Mutational analysis of a minibinder against a Streptomyces DUF3499 domain-containing protein

The starting design was a 75-residue minibinder modelled against a DUF3499 domain-containing protein from Streptomyces, of which the sequence used may be a single domain.

Target sequence: MDRQQILDSRDWEPGICFRHPCKGEVSTAHVETIRPPAGGIQDIRACEECVLAMEEERAAARLRLAEGADRAPHGGS

Starting design: SRRYDLVIEAPSGEGVNVIIKDANTGSLYDAAFVPRSLARRLRRRLAPYNGKTITEERAEEASRIVAEILAELNQ

Predicted structure:
Amino acid sequence: MDRQQILDSRDWEPGICFRHPCKGEVSTAHVETIRPPAGGIQDIRACEECVLAMEEERAAARLRLAEGADRAPHGGS
Amino acid sequence: SRRYDLVIEAPSGEGVNVIIKDANTGSLYDAAFVPRSLARRLRRRLAPYNGKTITEERAEEASRIVAEILAELNQ
């Protein structure tokens, strides 16, 4: 999936990037909803740069898990 | 048991981000911005966790420390 396909699959709205609040209000997409131990629900939004970086991390994690399933002992949960 | 990575990053001079994520999947456990005025205290309190892969119990402790520090902004 190329860069433009990743970006086009998201709904972009003005907001604050969770990793770059210093950029101020920029175009962001929803990435994840979390419930930290301190309570509440946080809707994590990210700018274009961070969305692309996170998709790269997810792809790498999927590859790593597929490779580990053939070689390593049960690795968690 | 699950493992987590904790990272403190400084994208600007305005403060720091604390990011805790699942070490295997990258899924977020917690994420918070801490203003510069509290960043020194945050780094001190989180020194045992920063840059480390930690247990869920330690991640929960770290997340609560961040919340405690941020609560001081309402003082």

The binder faced the target mainly with three strands and their loops. Its Glu9, Asn17 and Ile19 gathered around target Arg19, while Ala31, Phe33 and Ser12 lay against target Phe18, Pro21 and Cys22, respectively. Binder Leu28 packed against target Phe18, Glu32 and Ile44 and made a backbone hydrogen bond to Glu32. Nearby, binder Lys21 formed a salt bridge with target Glu57, and the Asn24 backbone bonded to target Arg64. Binder Asp30 rested on target Pro36, and Tyr29, together with Glu60 and Ser63 of the second helix, met target Pro37.

Every structure and effect described here came from computational prediction, not from measurement. Mutations refer to the binder, and each trial was compared with the baseline, the best design up to that point.

Trial 1. D30E was predicted to destabilize the complex. Asp30, in the binder's third strand, had packed against target Pro36, but the glutamate variant could not be placed reliably on the target. Glutamate keeps the charge and adds one methylene group, so length was the likelier difficulty. The starting design remained the baseline.

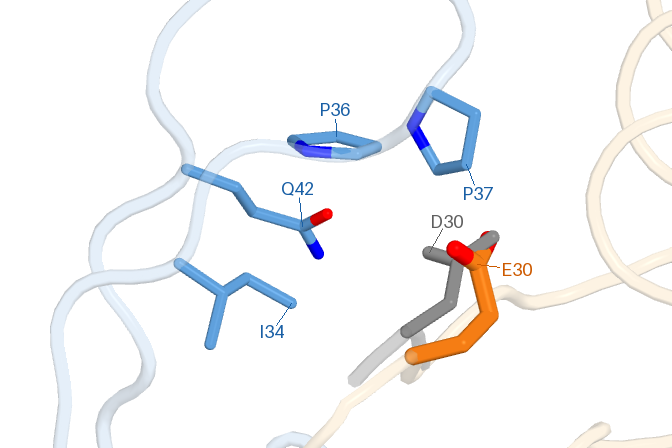
The D30E site with target Ile34, Pro36, Pro37 and Gln42, coloured as in all close-ups with the old side chain gray, the new one orange and target residues blue. The close-ups each come from a single predicted structure, whose polar contacts are dashed; the description keeps to bonds found in a majority of the models.

Trial 2. With R64Y, the design was expected to be a stronger binder. Arg64, in the binder's second helix, had only grazed target Pro37. Tyrosine packed against both Pro37 and Ala38 and formed a hydrogen bond to the Pro37 backbone. Aromatic rings pair well with proline, and this one probably covered the target loop better than the flexible, charged arginine had. The mutation entered the baseline.

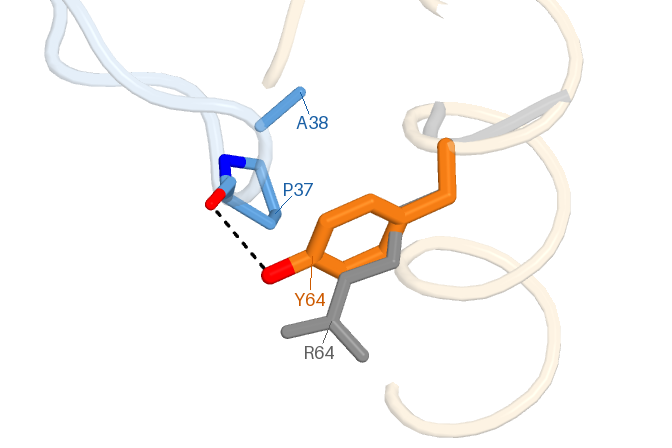
R64Y beside target Pro37 and Ala38.

Trial 3. The D30W variant was expected to be a much weaker binder. Where aspartate had rested on target Pro36, tryptophan left the binding arrangement uncertain. Although proline often welcomes an aromatic partner, the large indole may have had too little room here, and Asp30 was retained.

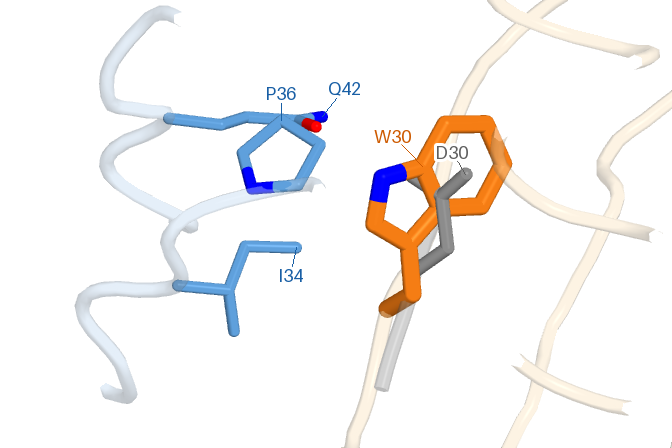
D30W with target Ile34, Pro36 and Gln42.

Trial 4. A31V was predicted to stabilize the complex. Alanine in the third strand had touched target Phe18, and valine reached Ile44 as well. Elsewhere, binder Phe33 gained contact with target Cys22 as Ser12 lost it. Valine suits a strand and offers slightly more nonpolar surface, which may have improved the fit to this hydrophobic patch. It was carried forward alongside Tyr64.

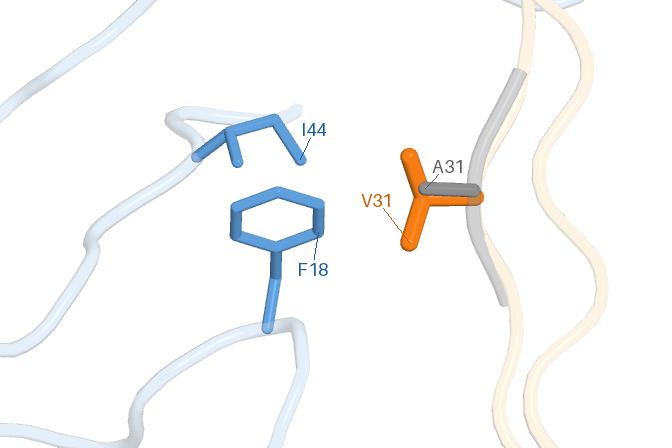
A31V next to target Phe18 and Ile44.

Trial 5. D30R was predicted to destabilize the complex severely. Arginine preserved the packing against target Pro36 and added a hydrogen bond to the Pro37 backbone. Binder Ser63 also bonded to that backbone and Ser12 regained target Cys22, but Tyr64 lost its own bond to Pro37. The long side chain seems to have disturbed the fit around the prolines, at a cost the new contacts did not repay. The mutation was discarded.

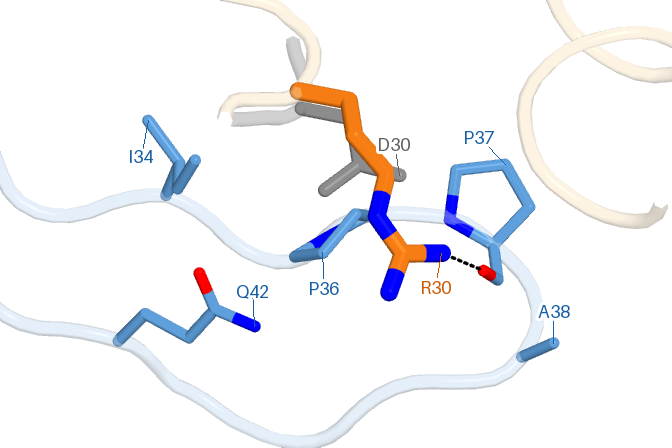
D30R among target Ile34, Pro36, Pro37, Ala38 and Gln42.

Trial 6. The combination E9D+K21Q+D30H was expected to give a much weaker binder. Asp9 kept the salt bridge to target Arg19 and His30 still lay on Pro36, but Gln21 only brushed Glu57, with which lysine had been paired. The backbones of binder Ala23 and Val31 gained hydrogen bonds to target Arg64 and Gln42, respectively, while Leu28 slipped off Phe18. Another enlargement at position 30 was a plausible cause, though the mutations could not be separated, and none was kept.

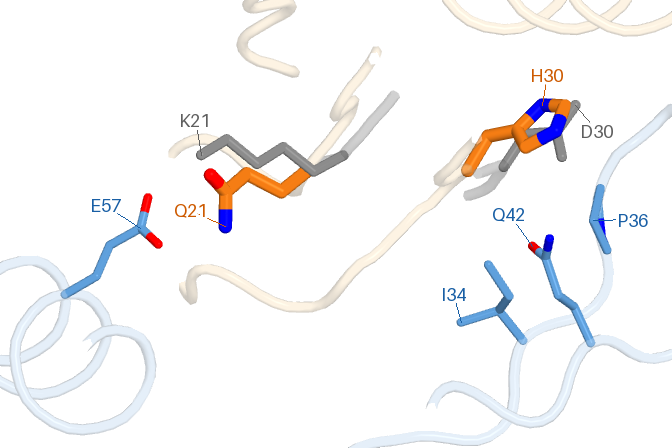
D30H and K21Q with target Ile34, Pro36, Gln42 and Glu57.

Trial 7. N24E left the predicted stability essentially unchanged. Asn24, in a binder loop, had by now only a marginal contact with target Ala61. Glutamate packed against Leu65 and made a backbone hydrogen bond to target Arg64. These contacts, probably at the rim of the interface, brought no evident benefit, and the baseline stood.

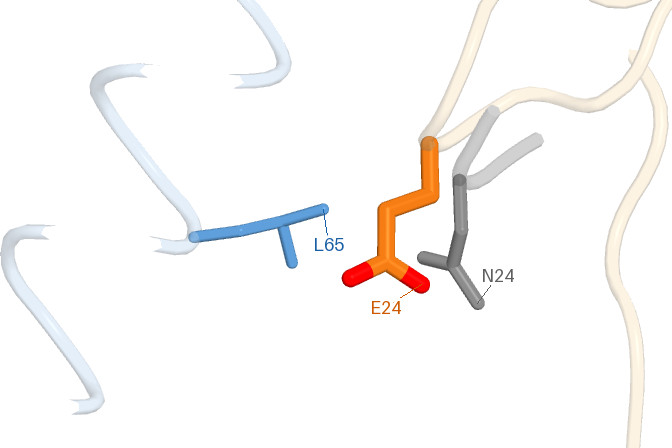
N24E near target Leu65.

Trial 8. D30E, now in the presence of Val31 and Tyr64, was again expected to yield a weaker binder. This time the model showed glutamate packing against target Pro36, just as aspartate did. The contacts therefore did not explain the loss, although its recurrence supported a preference for the shorter side chain. Asp30 stayed.

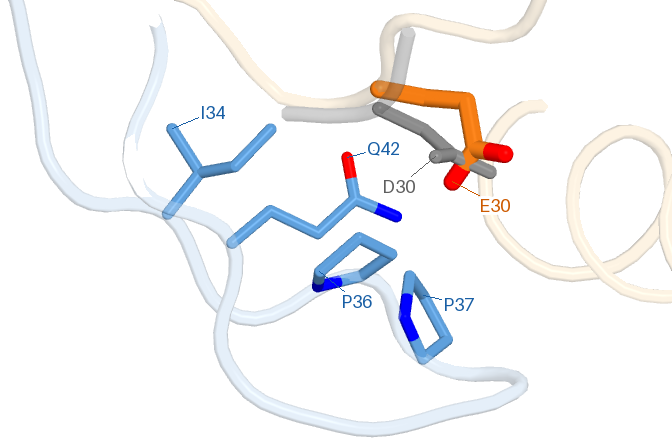
D30E with target Ile34, Pro36, Pro37 and Gln42.

Trial 9. For L28R, the prediction was a greatly destabilized complex. Leucine in this binder loop had packed against target Phe18, Glu32 and Ile44, with its backbone bonded to Glu32, whereas the arginine variant had no dependable binding position. A charged group was probably ill suited to the nonpolar surface of Phe18 and Ile44, even with an acidic residue nearby. Leucine was retained.

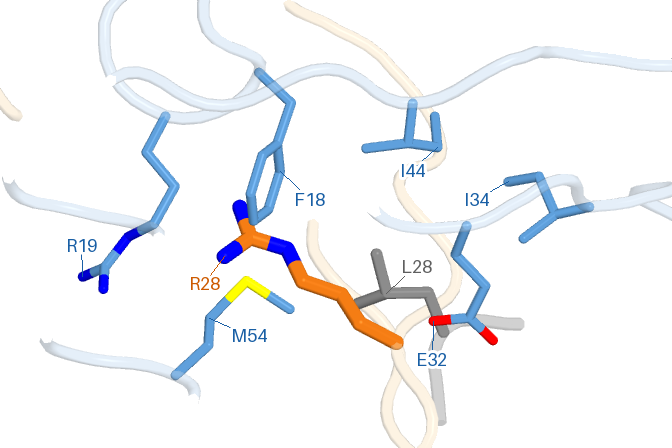
The L28R variant laid onto the earlier design's pose, with target Phe18, Arg19, Glu32, Ile34, Ile44 and Met54.

Trial 10. E9L+E14F+L28A was expected to make a far weaker binder. The mutations removed the charge that paired with target Arg19, placed a bulky ring where Glu14 had touched Cys22, and cut back the leucine lying on Phe18 and Ile44. No trustworthy arrangement of the complex emerged. Losing the salt bridge and the hydrophobic packing could each have mattered, but their shares were unknown, and the set was dropped.

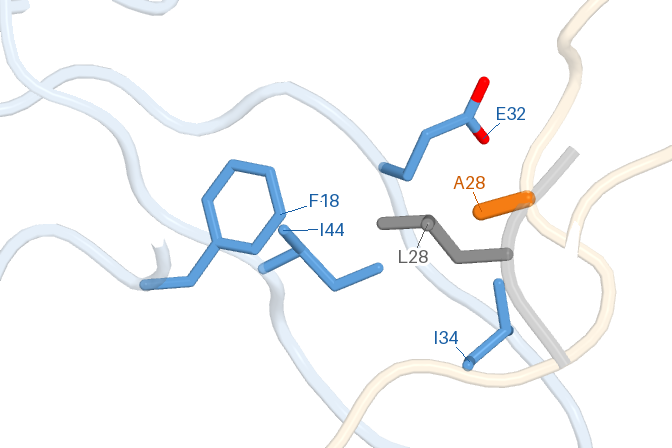
L28A with target Phe18, Glu32, Ile34 and Ile44.

Trial 11. Together, K21E+N24E+G26R were predicted to stabilize the complex. Gly26 had made no lasting contact, but arginine at this loop position packed against target Glu57 and made a backbone hydrogen bond to Arg58. Glu24 reached target Leu65. In the second strand, Glu21 gave up the salt bridge and set a negative charge near Glu57, normally an unfavorable exchange. Since N24E alone had been neutral, Arg26 was a plausible source of the gain, perhaps also tempering that repulsion, but no trial isolated it. All three joined the baseline.

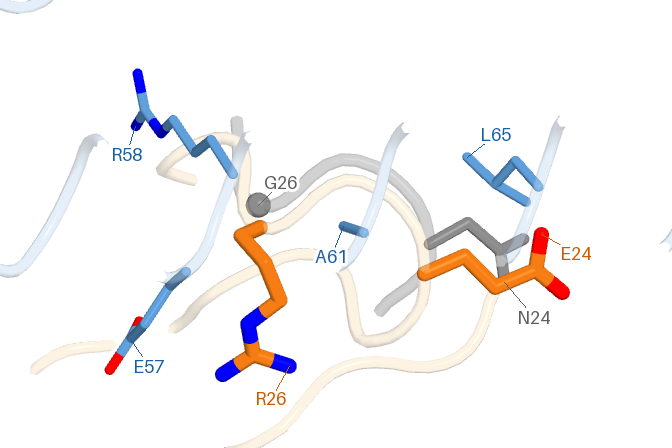
G26R and N24E with target Glu57, Arg58, Ala61 and Leu65.

Trial 12. The E9M variant was expected to be a weaker binder. Methionine in the first strand still packed against target Arg19 but could not form glutamate's salt bridge. Binder Asn17 lost its packing and hydrogen bond with Arg19, bonding to the Phe18 backbone instead; Glu14 left target Cys22, and Val31 gained Ile34. The charge pair may thus have helped to organize neighboring contacts, and Glu9 was kept.

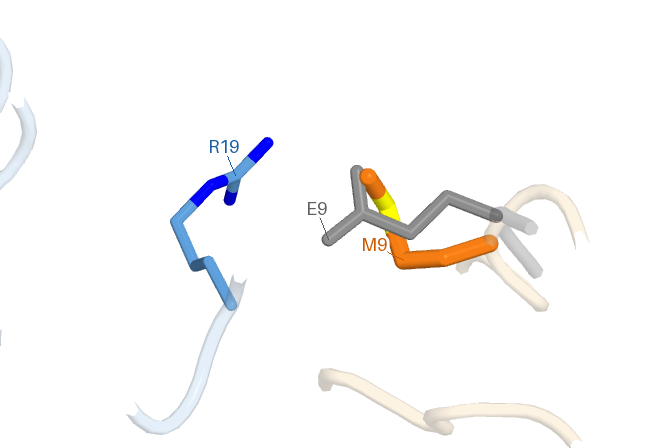
E9M facing target Arg19.

Trial 13. E21S+Y29N+Y64I was predicted to destabilize the complex. Ser21 made no steady contact, removing the like charge beside target Glu57, and binder Arg26 formed a salt bridge with that residue. However, Asn29 only skimmed target Ile34, Pro36 and Pro37, and Ile64 lost the packing and hydrogen bond that tyrosine had supplied. Taking both aromatic rings away from Pro37 probably outweighed any electrostatic relief. The baseline was unchanged.

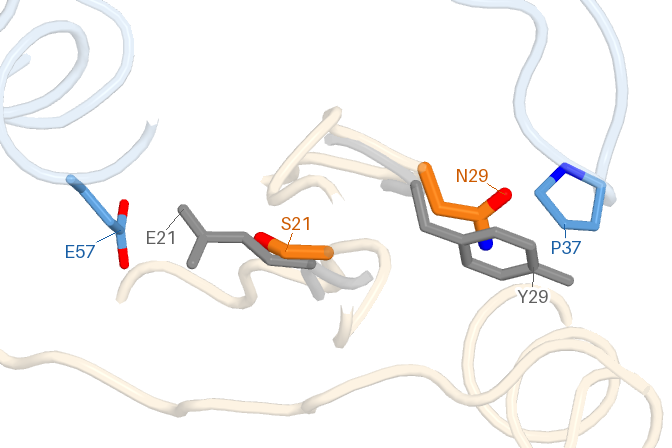
Y29N and E21S with target Pro37 and Glu57.

Trial 14. With E14D+R26G+Y64F, a much weaker binder was expected. Asp14 scarcely reached target Cys22, and Gly26 gave up the contacts with Glu57 and Arg58. Phe64 still packed against Pro37 and Ala38 but, lacking a hydroxyl, lost the hydrogen bond. Binder Glu21, Glu24 and Leu28 also drew away from target Glu57, Leu65 and Met54, respectively, suggesting that this flank had loosened. The result was consistent with roles for Arg26 and the tyrosine hydroxyl without establishing either, and the variant was set aside.

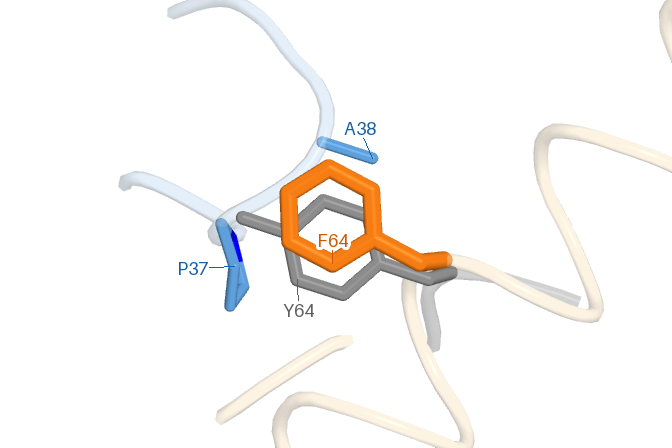
Y64F beside target Pro37 and Ala38.

Trial 15. S12D was predicted neither to stabilize nor to destabilize the complex appreciably. Aspartate in this binder loop packed against target Cys22 as serine had. The site apparently accepted either small polar residue, the added charge forming no salt bridge, and Ser12 remained.

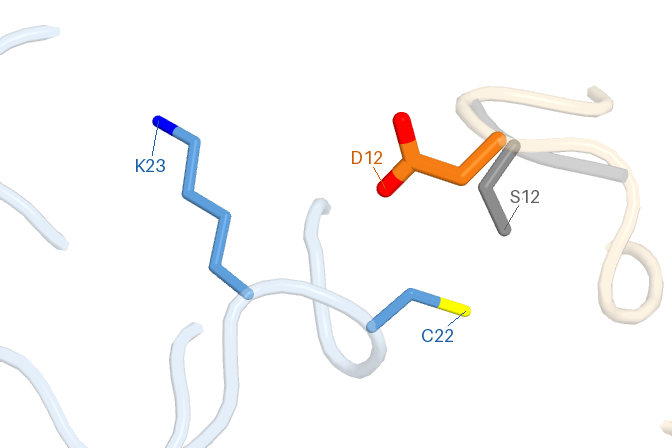
S12D with target Cys22 and Lys23.

Trial 16. L28Y was expected to produce a weaker binder. Tyrosine preserved leucine's contacts with target Phe18, Glu32 and Ile44, including the backbone hydrogen bond, but lost Met54. Binder Phe33 also left target Cys22, although Arg26 gained a salt bridge to Glu57 and the Val31 backbone bonded to Gln42. Together with L28R, this suggested that the site preferred a compact aliphatic side chain to a larger one with a polar tip. Leu28 was kept.

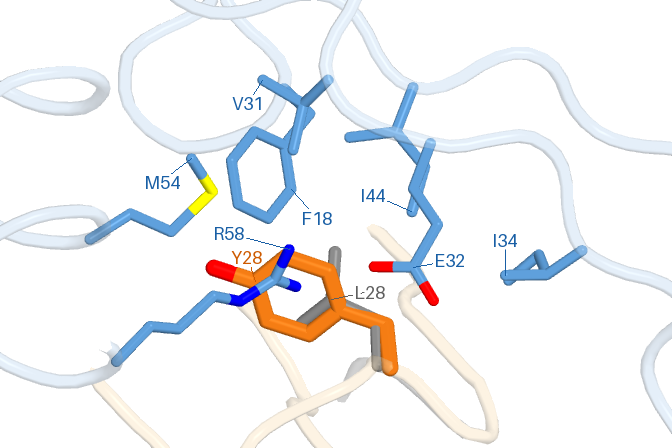
L28Y among target Phe18, Val31, Glu32, Ile34, Ile44, Met54 and Arg58.

Trial 17. The reversion V31A was expected to bind about as well as the baseline. Alanine touched target Phe18, as valine did in this background, although binder Phe33 lost Cys22. Valine no longer packed against Ile44 in the baseline, which may explain why its earlier advantage did not recur. It was retained, but appeared dispensable.

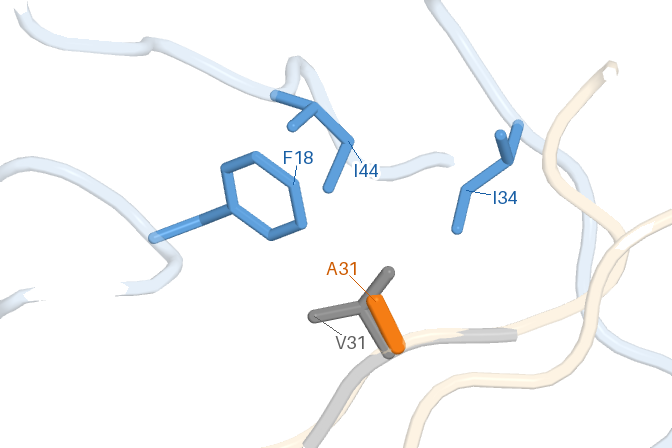
V31A with target Phe18, Ile34 and Ile44.

Trial 18. S27R had little effect on the predicted stability of the complex. Serine in this binder loop had lightly touched target Glu32 and Arg58, whereas arginine packed against Glu32 and formed a salt bridge with it. An exposed ion pair often gains little once the costs of shedding water and ordering a long side chain are paid, which may have applied here. The mutation was not adopted.

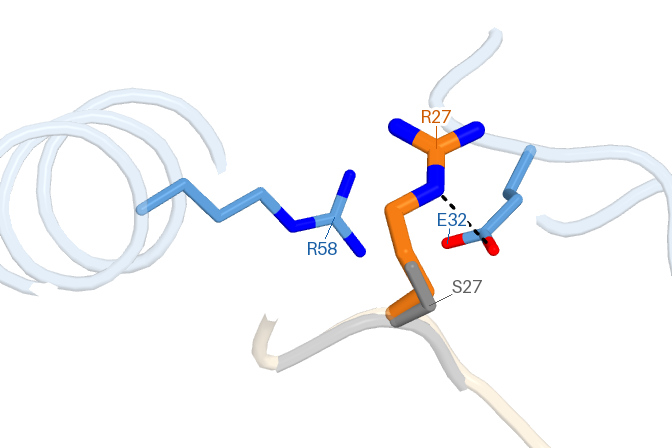
S27R with target Glu32 and Arg58.

The best design overall came from trial 11 and carried K21E+N24E+G26R+A31V+R64Y. It was expected to be a much stronger binder than the starting design, and its interface was modelled with confidence.

Final design: SRRYDLVIEAPSGEGVNVIIEDAETRSLYDVAFVPRSLARRLRRRLAPYNGKTITEERAEEASYIVAEILAELNQ

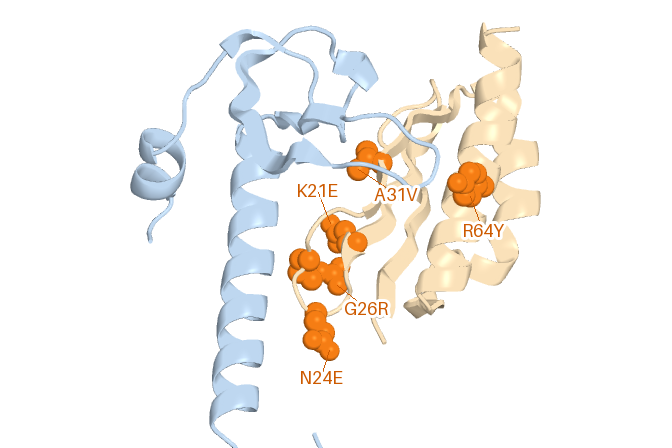
The whole final complex, with the target pale blue, the binder pale orange and the side chains that differ from the start as orange spheres.

Taken together, the predictions favored a binder that engaged the target's hydrophobic patch, its proline loop and Arg19. Against target Phe18, Ile44 and Met54, they favored leucine at binder position 28, with a small nonpolar residue, valine or alanine, at 31. At target Pro36 and Pro37, they favored a short aspartate at 30 and a tyrosine at 64 able both to pack and to hydrogen-bond; Tyr29 probably helped, though it was never changed alone. Target Arg19 was best met by an acidic residue at 9, accompanied by Asn17. Arginine at 26, facing target Glu57 and Arg58, was favored as part of a set with Glu21 and Glu24, while the substitutions tried singly at 12, 24 and 27 made little difference. The predictions argued against enlarging position 30, placing charged or bulky residues at 28, removing the charge at 9, and stripping the aromatic rings from around Pro37. An added hydrogen bond or salt bridge was not in itself enough to improve predicted binding.